The starting design was a nanobody that lay with its CDR2 along a strand of the target, a 4'-phosphopantetheinyl transferase superfamily protein from Brotocaccenecus cirricatena, while its CDR3 rested on a nearby loop. Every structure and effect described here came from a computational model's assessment of the interface, not from measurement.

Target: MASDCYFNISHSHGLVACAVSDVPVGIDVEKIRPVPPRLMGILSPQERESVRCDADFFRLWTLKEALIKCRGGVLGQIRHVHFDLSGSSIICSVPGYSFSLLPAPAGYAAALCWENIEEATESEEQNEHF

Starting nanobody: QVQLVETGGGLVQAGGSLRLSCAASGSTSSIKAMGWFRQAPGKEREFVATISLDLGVAYYADSVKGRFTISRDNGKNMVYLQMHSLKPEDTAIYYCAALDELVSIDPEDYDYWGQGTQVTVSS

Structure prediction before any mutation:
Amino acid sequence: MASDCYFNISHSHGLVACAVSDVPVGIDVEKIRPVPPRLMGILSPQERESVRCDADFFRLWTLKEALIKCRGGVLGQIRHVHFDLSGSSIICSVPGYSFSLLPAPAGYAAALCWENIEEATESEEQNEHF
Amino acid sequence: QVQLVETGGGLVQAGGSLRLSCAASGSTSSIKAMGWFRQAPGKEREFVATISLDLGVAYYADSVKGRFTISRDNGKNMVYLQMHSLKPEDTAIYYCAALDELVSIDPEDYDYWGQGTQVTVSS
């Protein structure tokens, strides 16, 4: 079953979320709750300015976690990842990935990340000699 | 204007498996999520699983984690509930439901309902 596809699972407070894809994928779901002060440090100054409520923080948090899971857990890059949610689309400082803020049950935030096929395909094709 | 038809219920021994299917017909273009709820005798209808039809993202109740899998077909008019490691506590009428807006775990938010299919798990 899993050998032909990618999947990722997240759990928070009695709810389980699962994504299945033909490309690398990450998902994160979080119950919206009071933000522990120590976690504000994972946000850039611009991201912190955009947080007006707990839901705003968890939207950013789930996006960062989804990216980490999609890449396979490269944690050292989390503090250099920035998201801009002010427009109609999600803008991320890390190239090569696409994101969605998911429709989620009331009281939860959820985000999805998947790897862009075009960049991976171009890199692999450039190595062939003809 | 949406009709939902469940199939696949039946009697199974504890530890066994069943696969439920739900077919949606009619004016289905507005449906954004489909899911499964269940109701045991004397209990309230409870959330089991739901899936976003556009994205394929699934949500599950903690009680079925690792045992049940919801999926959809490419046409997005069919959803399935694969049930493994069934327990007597899973005995219930299983209802398919559909929602034209945000995913929800609250049955009162769902717009369309099937007639239900009985699942009975014997010890």

With each chain numbered sequentially, binder A58, Y60 and D62 made backbone hydrogen bonds to target C18, V16 and G14, much as a neighboring strand would. Binder D62 also hydrogen-bonded to target H11, and binder K65 leaned on target V16. Binder V57, Y59 and CDR3 covered the largely nonpolar target loop from L102 to P105.

The first variant changed L to P at position 55 and S to T at position 104. Binder L55 had grazed target L102 and P103, while S104 had no stable contact. The pair underperformed in silico, and the model could not place it reliably. Proline may have distorted the CDR2 turn, but the two effects could not be separated.

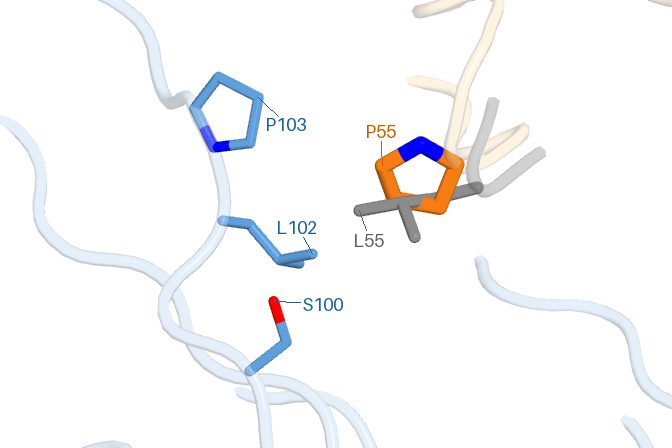
L to P at binder position 55 near target S100, L102 and P103, with the old side chain gray, the new one orange and target residues blue. Here and below, any dashes link polar atoms that lie close in one sampled model; the text goes by what most predictions agree on, which may be fewer bonds.

Next came Y to H at position 59 with I to V at position 105. Binder Y59 had lain against target L15, A17, A104 and P105 and hydrogen-bonded to the backbone of target P103; binder I105 had touched target P105. This variant was a poorer predicted binder, with an uncertain pose. Both replacements were smaller and plausibly left that proline less well covered.

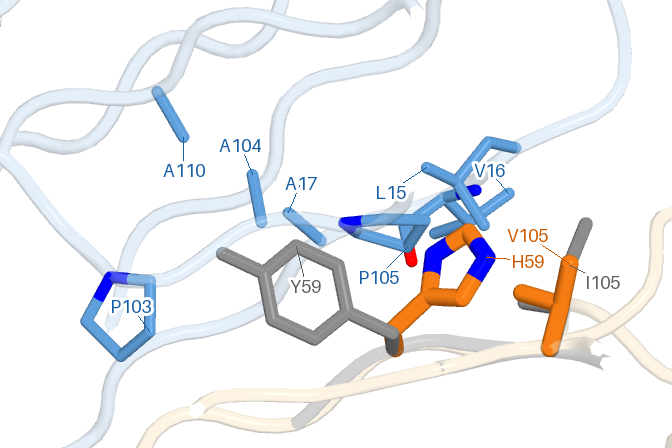
Y to H at position 59 and I to V at position 105, laid onto the earlier pose near target L15, A17 and P105.

In CDR3, L to S at position 102 was combined with V to M at position 103. Both original residues had rested on target P103, the valine also on target A104. The calculation favored this variant, which became the baseline. Binder S102 and M103 only brushed target P103, so added contact did not explain the gain, and neither substitution could take the credit alone.

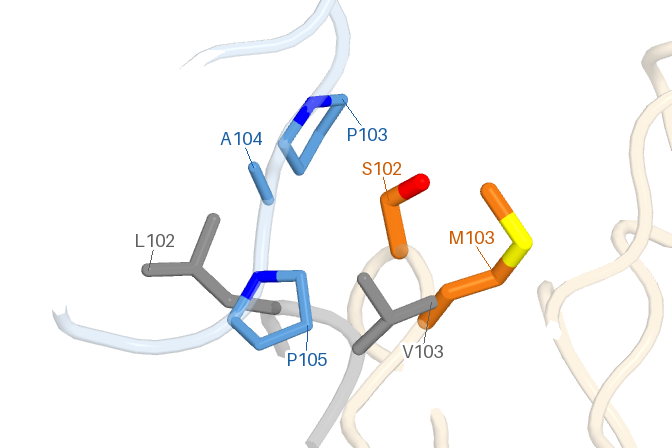
L to S at position 102 and V to M at position 103, beside target P103, A104 and P105.

On that baseline, A to Q at position 58 was paired with Y to T at position 59. The alanine's backbone had bonded to target C18, and the tyrosine had bridged the target's strand and loop. The modelled interaction got much weaker, and no dependable arrangement emerged. Threonine was probably too short to make that bridge, though glutamine may also have crowded the paired backbones.

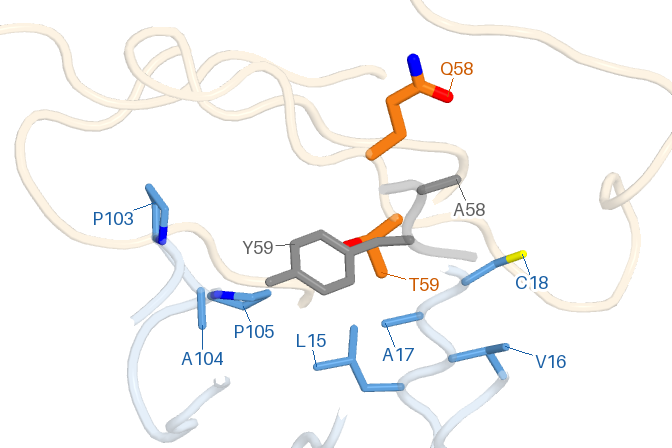
A to Q at position 58 and Y to T at position 59, near target L15 to C18 and P103 to P105.

Another variant put L to F at position 55, where the leucine skimmed target L102, together with Y to H at position 59, the bridging tyrosine. It was strongly disfavored by the calculation and had no settled pose. Histidine kept a ring but presumably lacked the reach to bond to target P103; the phenylalanine's share was unknown.

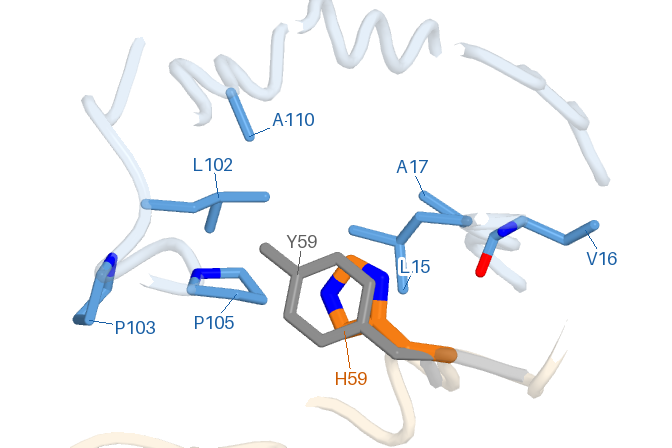
Y to H at position 59, laid onto the earlier pose near target L15, A17, P103 and P105.

S to Y at position 102 was then tested alone, replacing a serine that just reached target P103. The variant was predicted to bind far more weakly, and its placement was unreliable. A bulky ring may not have fitted between CDR3 and the target's proline.

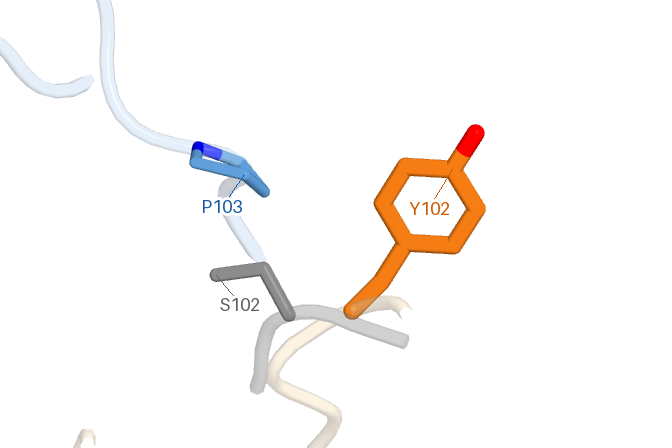
S to Y at position 102, laid onto the earlier pose beside target P103.

L to V at position 55 and Y to Q at position 59 altered the light touch on target L102 and the ring lying over target L15, A17 and P105. Together they underperformed badly in silico, leaving the pose undefined. Glutamine could hydrogen-bond but offered no broad nonpolar face, a likely cost that could not be separated from the valine's.

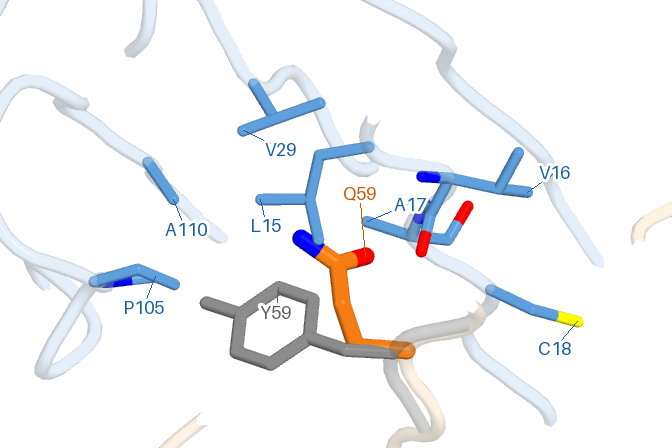
Y to Q at position 59, laid onto the earlier pose near target L15, A17 and P105.

The single substitution V to A at position 57 trimmed a side chain nestled against target L102 and L112. The result was a much poorer predicted binder that the model could not dock with confidence. Losing the valine's methyl groups probably left a gap in this hydrophobic patch.

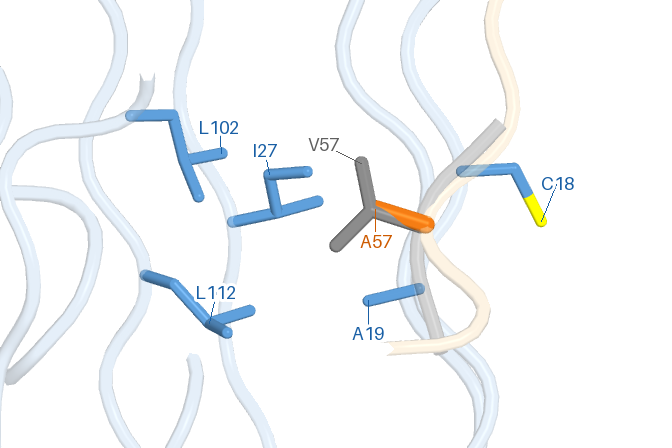
V to A at position 57, laid onto the earlier pose near target I27, L102 and L112.

Y to S at position 59 came with S to T at position 102, changing the tyrosine bonded to the backbone of target P103 and the serine at that proline's edge. The calculation heavily disfavored the pair and found no clear pose. Removing the ring seemed the likelier cause, although threonine's extra methyl could have contributed.

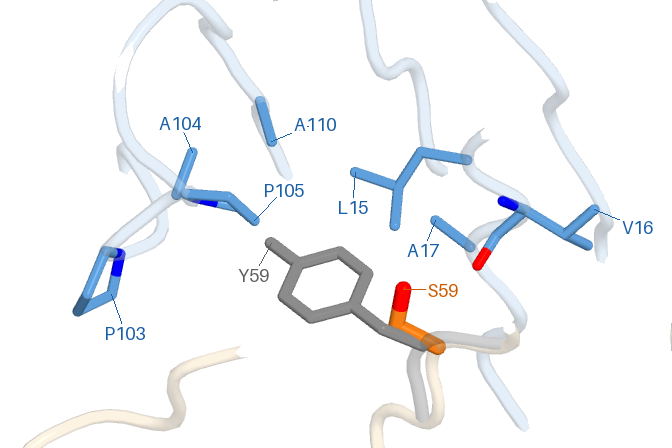
Y to S at position 59, laid onto the earlier pose near target L15, A17, P103 and P105.

V to Y at position 57 and A to F at position 58 placed aromatic rings where the valine had met target L102 and L112 and the alanine had paired with target C18. Predicted binding was far weaker, with no trustworthy pose. Either ring may have held the two backbones apart.

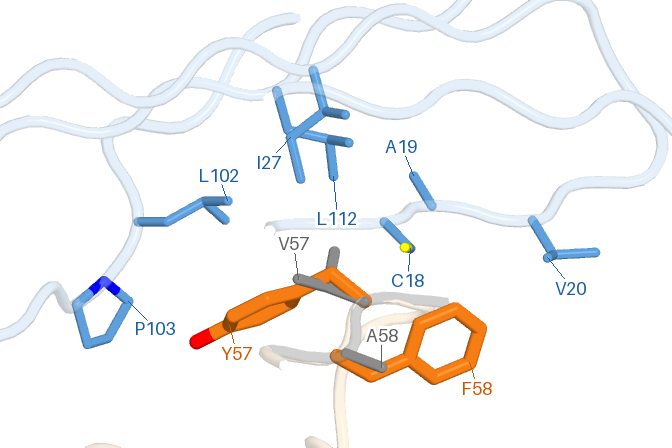
V to Y at position 57 and A to F at position 58, near target C18, I27, L102 and L112.

S to G at position 102 removed the side chain of a residue in marginal contact with target P103. This variant outperformed the baseline by a wide margin in silico and replaced it. The glycine still only grazed that proline, so the contacts offered no explanation. Less bulk or greater backbone freedom may have let CDR3 settle, consistent with the earlier result for tyrosine.

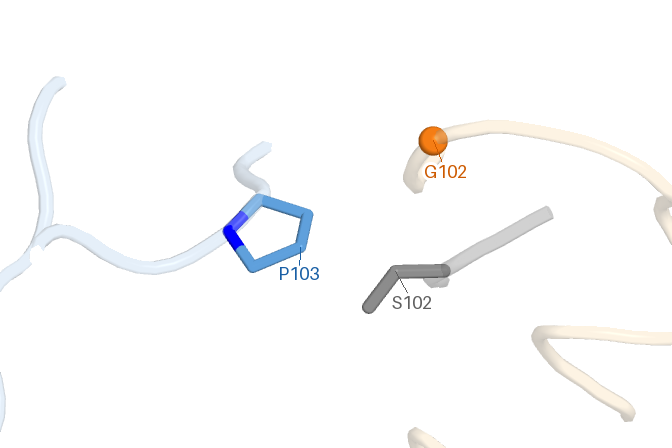
S to G at position 102, beside target P103.

From there, Y to V at position 59 was joined by M to Y at position 103. The tyrosine still spanned strand and loop, and the methionine now lay against target P103 and A104. The modelled interaction weakened sharply, and the pose became doubtful. Valine was nonpolar but short and without a hydroxyl, and a rigid ring at position 103 may have added to the problem.

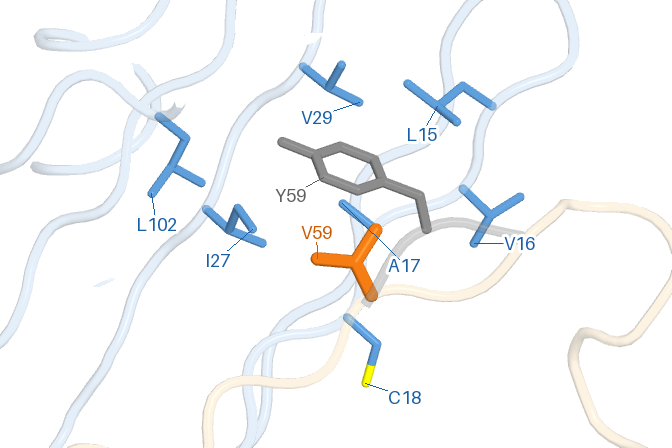
Y to V at position 59, near target L15, V16, A17 and C18.

Y to E at position 59 changed only the residue covering target L15, A17, A104 and P105. It gave a far poorer predicted binder with no convincing placement. Glutamate would have brought charge onto a nonpolar surface and, when ionized, could not donate a hydrogen bond to the backbone of target P103.

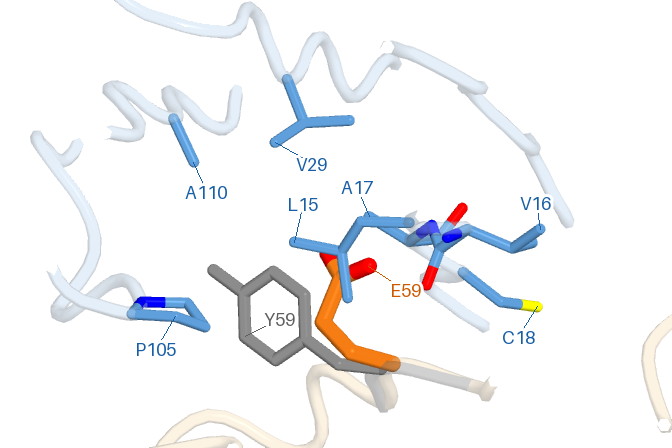
Y to E at position 59, laid onto the earlier pose near target L15, A17 and P105.

S to L at position 104 enlarged a binder residue that lightly touched target P105. The variant was strongly disfavored by the calculation, and its pose was unresolved. So slight a contact explained little, but leucine may have crowded the target loop or reshaped CDR3.

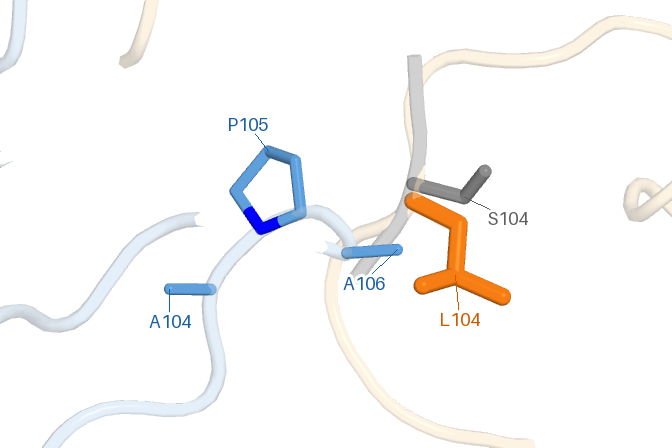
S to L at position 104, laid onto the earlier pose near target A104, P105 and A106.

S to L at position 52 was combined with A to G at position 58. The serine had made no consistent contact, and the alanine had hydrogen-bonded through its backbone to target C18. This variant was predicted to bind much more tightly and became the baseline. Binder L52 now packed against target L102 and P103, G58 kept the backbone bond, and binder L55 gained contact with target L112. The leucine plausibly extended the hydrophobic patch while glycine allowed a closer approach, but neither was tested alone.

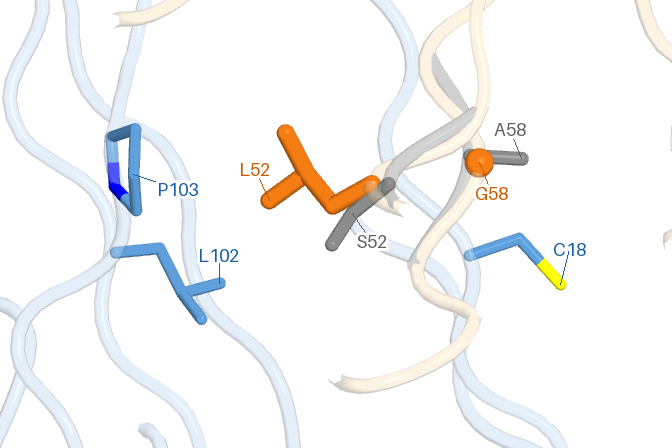
S to L at position 52 and A to G at position 58, near target C18, L102 and P103.

That design was the best overall, a far better predicted binder than the start, with a confidently modelled interface. It carried L52, G58, G102 and M103.

Final nanobody: QVQLVETGGGLVQAGGSLRLSCAASGSTSSIKAMGWFRQAPGKEREFVATILLDLGVGYYADSVKGRFTISRDNGKNMVYLQMHSLKPEDTAIYYCAALDEGMSIDPEDYDYWGQGTQVTVSS

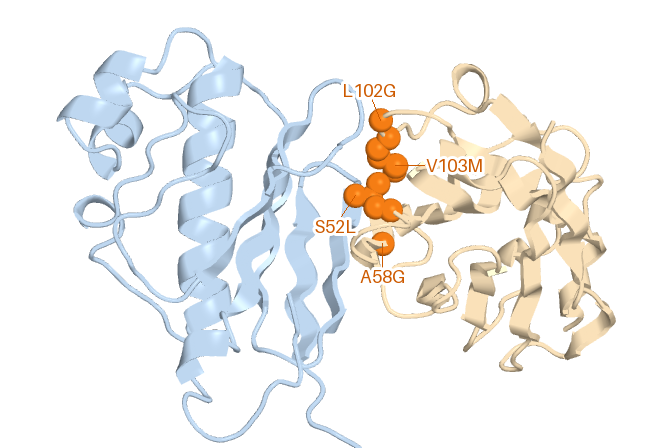
The final complex, with the target pale blue, the binder pale orange and side chains that differ from the start shown as orange spheres.

For this target, the predictions favored backbone pairing of binder positions 58, 60 and 62 with target C18, V16 and G14, flanked by close nonpolar packing. They favored tyrosine at binder position 59, whose ring and hydroxyl linked the target's strand and loop. Every variant lacking it fared worse, although only glutamate was tested alone. The best design set aliphatic L52, L55 and V57 against the patch formed by target I27, L102, P103 and L112, with binder M103 and I105 on the proline-containing loop. Binder D62 and K65 held their contacts with target H11 and V16 but were never varied.

Elsewhere the calculations preferred small residues: glycine at binder position 102, serine at 104 and, less certainly, glycine at 58. They argued against bulk at those sites, against shrinking V57, and against charge or loss of the ring at position 59.